The binder covered a mixed surface on the ribosomal processing cysteine protease Prp from Massilimicrobiota sp. An142: strands bearing lysines and aspartates, an adjoining loop, and a helix with exposed aromatic rings. The binder was an antibody Fv. Nothing was measured in a laboratory, and every structure and outcome here came from computation.

Target: MVIKASKKIFDDNIEIIVSGHACYGPYGQDIVCSAVSSLFYTLYFSLDELTNDKVNVDFADDFSKIIIKNISDNGRLLVSSFFIGIREIASSYPNHVSIIE

Starting antibody: VH: DVQLQESGPSLVKPSQTLSLTCSVTGDSDDIDFVSWIRKFPGNRLEYMGYVTSEGSTFYNPSLKSRISITRDTSKNQYYLDLNSVTTEDTATYYCANNMSPYWGQGTLVTVSA VL: DIVLTQSPATLSVTPGNSVSLSCRASQSVSFFLHWYQQKSHESPRLLIKFVYKLESGIPSRFSGSGSGTDFTLSINSVETEDFGMYFCQQTFGSQRTFGGGTKLEIK

Folding the sequences together gives this model.
């Protein structure tokens, strides 16, 4: 199963989707799912605790979505940090993580 | 702040489609995931699903063949359609912003012949 | 499907005393567990999200704890406005299941 992460930008709104990150796969795949989930949780809680951005979220075991309306500069930095982490994981595990856009 | 208000028929016959509207007023930019939740007689709550401002939807698998949630962002209105209703769909229906304090007042819908 | 079992079904308490309400999940929901309050003739309102994070405007006498399968909502020094129904909800699984509720009533 391939974990997919995507970002869409609409004016000052950002939508982030992560799917396929349920940690039920073979050994090695569980490690990657855990790493991606940790980055995603860190992103959400950092947005919630470190910014005043209006963050709307749906968390599920294999599908999670964040929508940020009128994202701040600090919010953009946190999103950038998240995708830096995802790209590093995708580089190390190219058959397990795919970035879309 | 933001206010949500449900509207629609209070009585629907079995086999018909239940159609409700959620109207959002105030700071509507603070709202995205508009969800529908229902409360059955006996205090049981069921999460039905949501639609985002982008038009993405999520539906509870138990309802997925019967439910449609849509929106008209120009009117700040969100719509629930539940097809082929039975008396077991009798409930108070709420619209709400997912994971937030913003809930409508709820509207009781009775399904009976 | 993930089942949430809330206990007790009814809890009678004298104002000023503290209480704990239980929510148990049939399988782990990690930290994706949230608490709602619903008073008579009102809509539900979110009290606590992600186990312990208190919503803005909710009194600090409310707190949450637990992880995985066992979760607790605590109310320190219950006030008369706290009486009503309390529901837990998990958002880990696709059903987004609610518990059956605990009624908090005056003793």
């Amino acid at each position: 199963m391939v974990i997919k992460a995507s970002k869409k930008i609409f004016d000052d709104n950002i939508e982030i989707i992560v799917s396929g990150h349920a940690c039920y796969g073979p050994y090695g795949q569980d490690i990657v799912c855990s790493a991606v989930s940790s980055l995603f949780y860190t992103l959400y809680f950092s947005l919630d605790e470190l910014t005043n951005d209006k963050v709307n979220v749906d968390f599920a075991d294999d599908f999670s979505k964040i929508i940020i309306k009128n994202i701040s500069d600090n919010g953009r930095l946190l999103v950038s940090s998240f995708f830096i982490g995802i790209r590093e994981i995708a580089s190390s595990y190219p058959n397990h993580v795919s970035i879309i856009e | 702040d933001v206010q949500l208000q449900e509207s629609g028929p209070s009585l629907v016959k079995p086999s018909q489609t239940l159609s409700l509207t959620c109207s959002v007023t105030g700071d509507s930019d603070d709202i995205d995931f508009v969800s529908w939740i229902r409360k059955f007689p006996g205090n049981r709550l069921e999460y039905m699903g949501y639609v985002t401002s982008e038009g993405s939807t999520f539906y509870n698998p138990s309802l997925k063949s019967r439910i449609s949630i849509t929106r008209d962002t120009s009117k700040n209105q969100y719509y629930l359609d539940l097809n082929s209703v039975t008396t077991e769909d009798t409930a108070t229906y709420y619209c709400a912003n997912n994971m937030s304090p913003y809930w409508g007042q709820g509207t009781l819908v009775t399904v009976s012949a | 499907d993930i089942v949430l079992t809330q206990s007790p079904a009814t809890l009678s308490v004298t104002p000023g005393n503290s209480v704990s309400l239980s929510c148990r999940a049939s399988q782990s929901v990690s930290f994706f567990l949230h608490w709602y309050q619903q008073k008579s003739h009102e809509s539900p309102r979110l009290l606590i999200k992600f186990v312990y994070k208190l919503e803005s405007g909710i009194p600090s006498r409310f707190s949450g704890s637990g992880s995985g399968t066992d979760f607790t909502l605590s109310i320190n020094s219950v006030e008369t406005e706290d009486f009503g129904m309390y529901f837990c909800q998990q958002t880990f699984g696709s059903q987004r299941t609610f518990g059956g509720g605990t009624k908090l009533e005056i003793k």

Numbering runs sequentially along each chain. Residues marked heavy or light belong to the antibody, and all others to the target. Each variant was built on the incumbent, the best design so far, and compared with it.

The first substitution, heavy D29E, lengthened an aspartate that only grazed K69 and N70. Affinity was expected to stay about the same. The glutamate remained just as peripheral, so its extra reach apparently found no use.

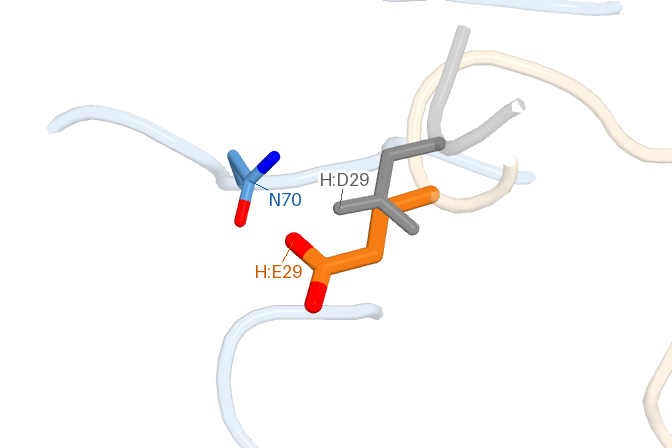
Heavy D29E beside N70, with the old side chain gray, the new one orange and target residues blue. These views use one predicted model apiece and draw its polar contacts as dashes; the description keeps to bonds found in a majority of the models.

Heavy N97T replaced an asparagine hydrogen-bonded to N56. This too was expected to leave affinity essentially unchanged. Threonine found no lasting partner, while elsewhere heavy D30 gained a salt bridge to K54 and light K49 lost one to D48. The hydrogen bond seemed dispensable, or its loss was offset.

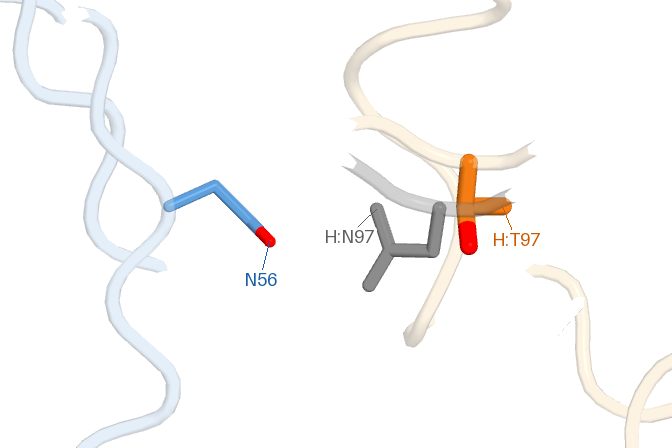
Heavy N97T and the target's N56.

In light F50I/F92R/R96N, the original position 50 ring lay against Y44, F45 and F59, position 92 rested on D61 with a backbone hydrogen bond, and position 96 formed a salt bridge with D58. The variant was expected to reduce affinity sharply. No reliable binding arrangement emerged, leaving no new contacts to interpret, though losing aromatic packing and a charge pair together was a plausible cause.

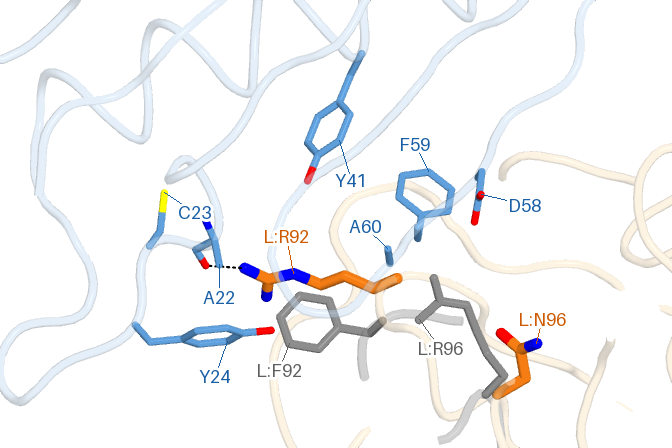
Light F92R and R96N near Y24, Y41, D58, F59 and A60.

Heavy F33L/Y50F came with light F92L. Heavy F33 had spread across N56, V57, D58, K65 and I67, heavy Y50 had hydrogen-bonded to D58, and light F92 had met D61. A large reduction in affinity was expected, and the antibody could not be placed with confidence. Removing two rings and a hydroxyl may have cost too much, but their shares could not be separated.

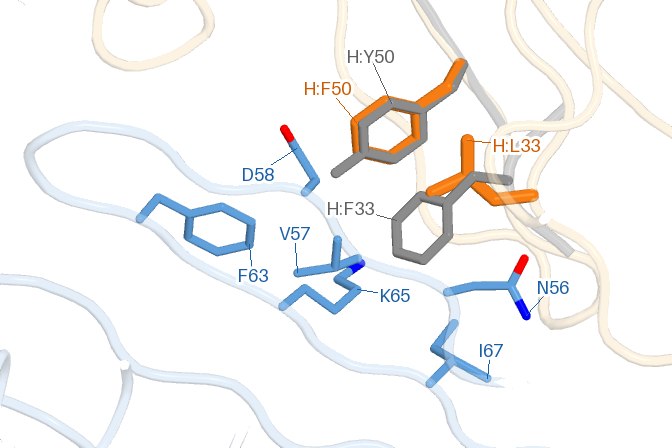
Heavy F33L and Y50F superimposed on the incumbent's pose, near N56, D58, K65 and I67.

Light F92R was then tried alone, replacing the phenylalanine against D61. It was expected to enhance affinity and became the incumbent. Arginine kept the packing and the backbone hydrogen bond and added a salt bridge to D61, probably suiting that acidic loop better than a neutral ring. The earlier light-chain triple's loss therefore pointed toward light F50I, light R96N or both.

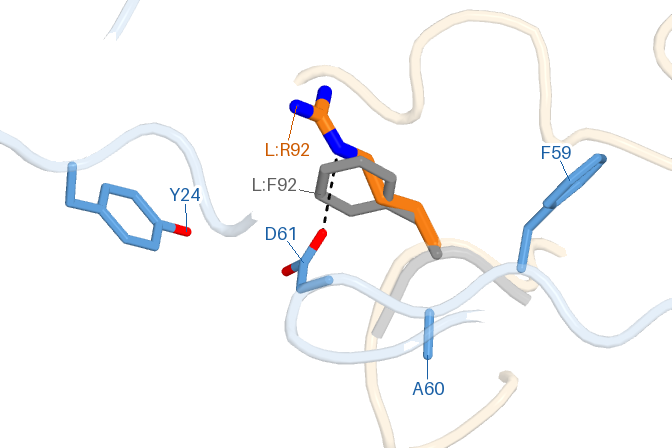
Light F92R with Y24, F59, A60 and D61.

Next came heavy E54K/N98L with light K53R. Heavy E54 had brushed F10 and E15, heavy N98 had a backbone hydrogen bond to N56, and light K53 had lain on F45 while pairing with D48 and E49. Affinity was expected to fall steeply. The antibody adopted a different pose, with heavy K54 faintly contacting I17 and F63 and heavy L98 lacking a stable partner. Light R53 kept the salt bridges, which cast tentative suspicion on the heavy substitutions.

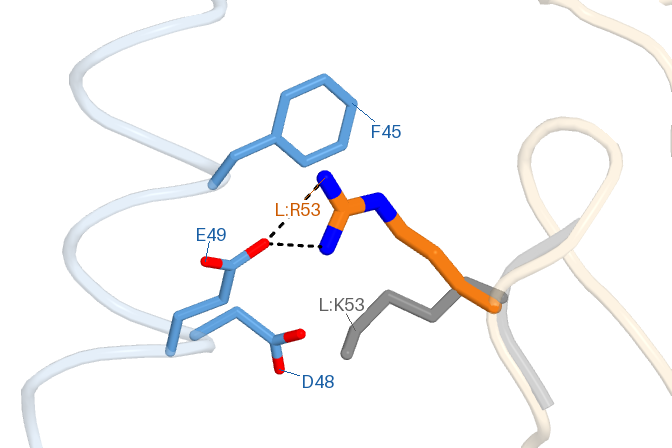
Light K53R with F45, D48 and E49.

Heavy D29L/S53D/E54K altered the marginal contacts of position 29 with K69 and N70 and of position 54 with F10 and E15, plus a serine hydrogen-bonded to K69. The combination was expected to reduce affinity. In a shifted pose, heavy L29 lay against F10, N13 and K69, and heavy D53 paired with K65 but approached the like-charged E15. Heavy F33 lost N56 and V57, suggesting that new peripheral contacts came at the center's expense.

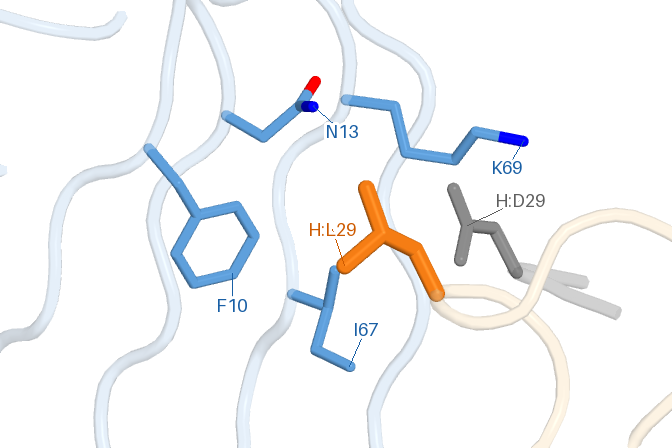
Heavy D29L near F10, N13, I67 and K69, with the incumbent superimposed on the variant's pose.

Heavy S53D/N98L/M99L changed the serine bonded to K69, the asparagine whose backbone held N56, and a methionine skimming N56 and V57. Enhanced affinity was expected, and all three substitutions were carried forward. Heavy D53 formed a salt bridge with K69, heavy L98 kept the backbone bond and added packing on D58, and heavy L99 stayed marginal. Heavy D27, S28 and D29 also gained contacts with K54 or K69. Charge pairing and closer packing probably helped, though no substitution could be credited alone.

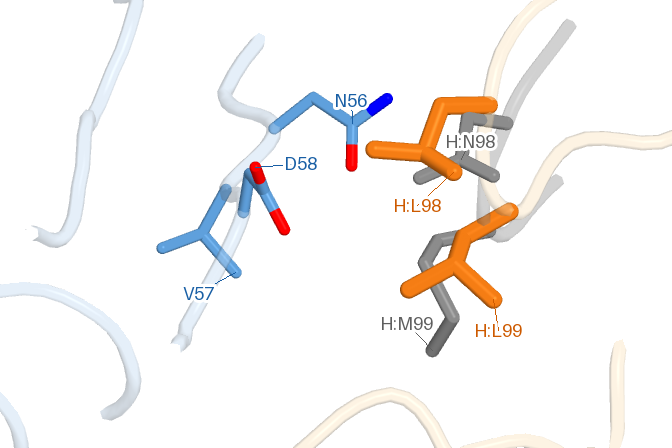
Heavy N98L and M99L beside N56, V57 and D58.

Heavy D32S was combined with light K53R/G93N. Heavy D32 had hydrogen-bonded to N56 and touched I67, light K53 had engaged F45, D48 and E49, and light G93 had no regular partner. Here the expectation was reduced affinity. Serine preserved the aspartate's contacts and light N93 barely reached D61, but light R53 lacked the D48 bridge. That loss may have contributed, along with vanished heavy-chain hydrogen bonds to K69, K65 and E15.

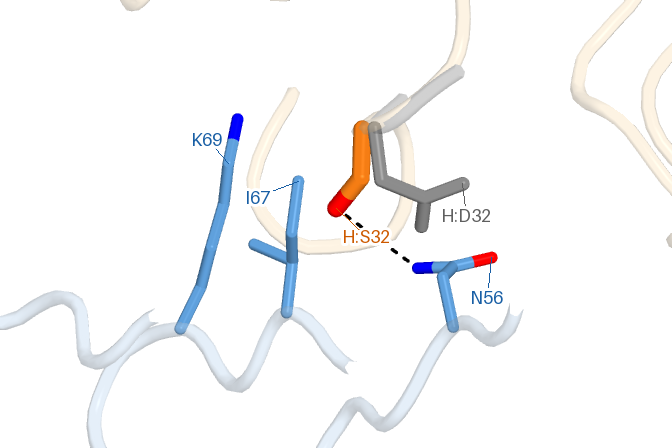
Heavy D32S with N56, I67 and K69.

Heavy L98T replaced the leucine that leaned on D58 and bonded to N56 through its backbone. This single substitution was expected to reduce affinity greatly. Threonine only grazed V57, and heavy D27, S28 and D29 lost contacts with the lysines. Since both asparagine and leucine could support the backbone bond, threonine's branching close to the main chain may have disturbed the loop.

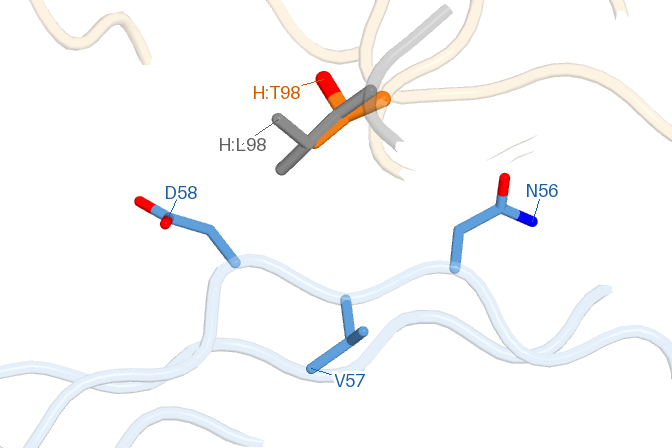
Heavy L98T with N56, V57 and D58.

In heavy D29L/D32S/E54K, the old position 29 contacted K54, K69 and N70, position 32 met N56 and I67, and position 54 now rested on F10 and E15. Affinity was expected to drop markedly. The pose slid, taking heavy L29 to F10 and N13, heavy S32 to D58 and K65, and heavy K54 near the positive K8. Every variant containing heavy E54K had moved and fared worse, which implicated the charge reversal without isolating it.

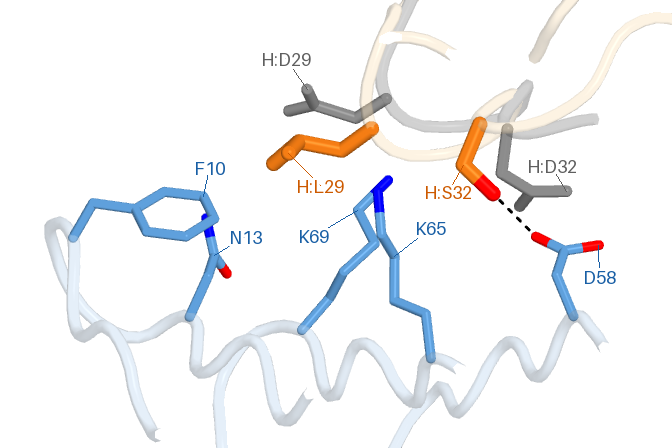
Heavy D29L and D32S near F10, N13, D58, K65 and K69, with the incumbent superimposed on the variant's pose.

Heavy F33L/L99V with light F32L changed the ring spanning the strands, a leucine at the fringe of N56 and V57, and a ring against Y41 and F59. The expected reduction in affinity was large. As the pose shifted, heavy L33 scarcely reached D58, heavy V99 stayed marginal, and light L32 kept only F59. Leucine probably could not cover the area that either flat ring had.

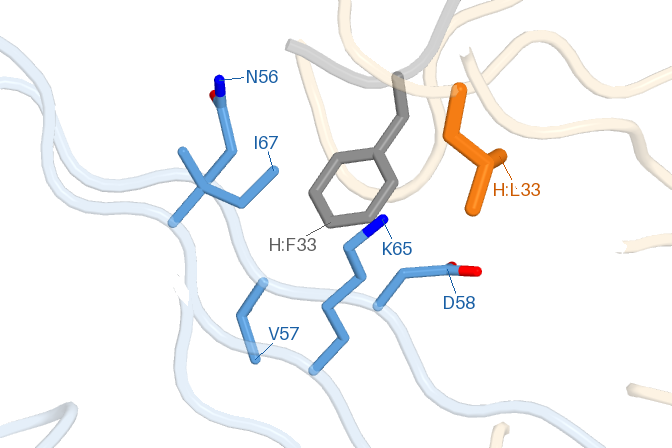
Heavy F33L with N56, V57, D58, K65 and I67.

Heavy D30L exchanged an aspartate salt-bridged to K54 for a hydrophobic side chain of similar shape. It was expected to reduce affinity substantially. Leucine still touched K54 but could not pair with its charge, and heavy S28 and D29 lost contacts with K69. The aspartate probably helped anchor the whole loop.

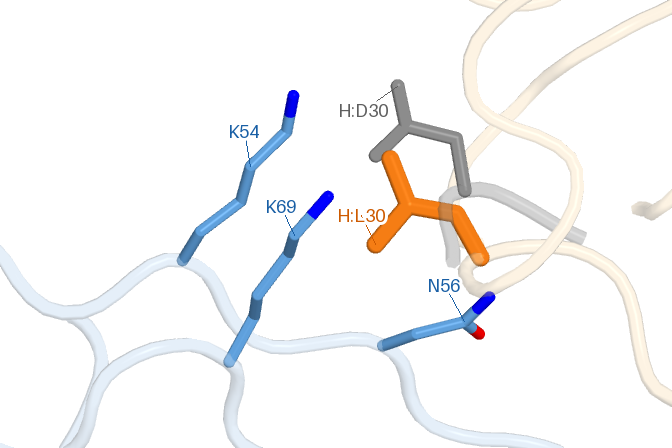
Heavy D30L near K54, N56 and K69, with the incumbent superimposed on the variant's pose.

Heavy Y50F was joined by light K49H/F50M. The tyrosine had hydrogen-bonded to D58 and K65, the lysine had brushed Y44, and the phenylalanine had nestled among Y44, F45, V57 and F59. Much weaker affinity was expected. In a displaced pose, heavy F50 lay on F63, light H49 bonded to the V57 backbone, and light M50 missed F45. The absent hydroxyl and the lost ring were both plausible causes.

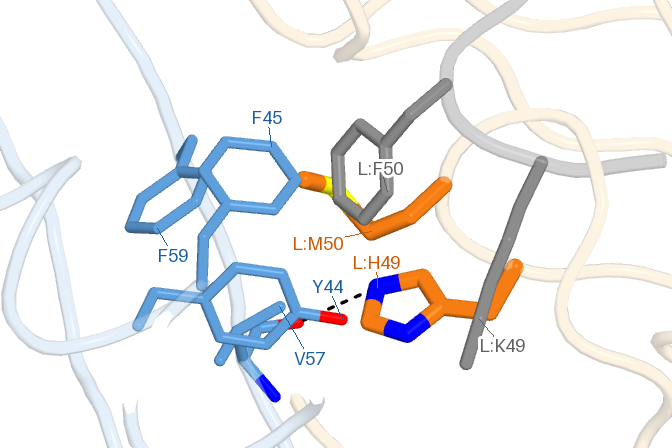
Light F50M and K49H with Y44, F45, V57 and F59.

Heavy D32S was tried alone, at the aspartate contacting N56 and I67. No appreciable change in affinity was expected, and the incumbent stayed. Serine retained the hydrogen bond and packing, so charge seemed unnecessary here. The losses in earlier variants containing it probably arose from the accompanying substitutions or their combination.

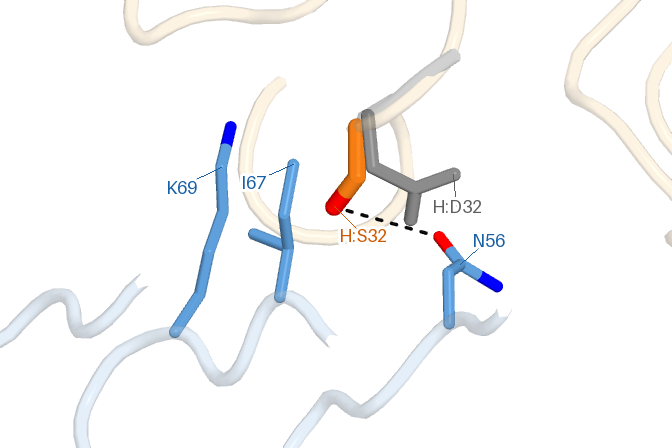
Heavy D32S on its own, beside N56, I67 and K69.

The best design overall carried light F92R and heavy S53D/N98L/M99L. Its modelled interface was confident, and it was expected to enhance affinity greatly over the starting antibody.

Final antibody: VH: DVQLQESGPSLVKPSQTLSLTCSVTGDSDDIDFVSWIRKFPGNRLEYMGYVTDEGSTFYNPSLKSRISITRDTSKNQYYLDLNSVTTEDTATYYCANLLSPYWGQGTLVTVSA VL: DIVLTQSPATLSVTPGNSVSLSCRASQSVSFFLHWYQQKSHESPRLLIKFVYKLESGIPSRFSGSGSGTDFTLSINSVETEDFGMYFCQQTRGSQRTFGGGTKLEIK

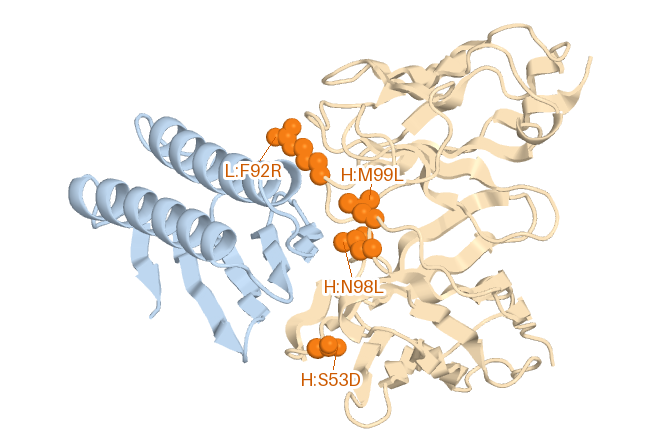
The final complex, with the target pale blue, the binder pale orange and side chains differing from the start as orange spheres.

For this target, the predictions favored matching charges around an aromatic center. K54 and K69 suited aspartates at heavy 30 and 53, while D61 and D58 suited arginines at light 92 and 96, and light K53 complemented D48 and E49. Heavy F33 covered the strands, heavy Y50 offered a hydroxyl to D58 and K65, and heavy L98 supplied packing and a backbone bond. Light F31, F32 and F50 met the aromatic patch of Y41, Y44, F45 and F59. Conservative substitutions were tolerated at heavy 29, 32 and 97.

The clearest things to avoid were leucine at heavy 30 and threonine at heavy 98. On evidence from combined substitutions only, the predictions also disfavored lysine at heavy 54, leucine at heavy 29, removing the heavy Y50 hydroxyl or the light R96 charge, and trading the central aromatic rings for aliphatic side chains.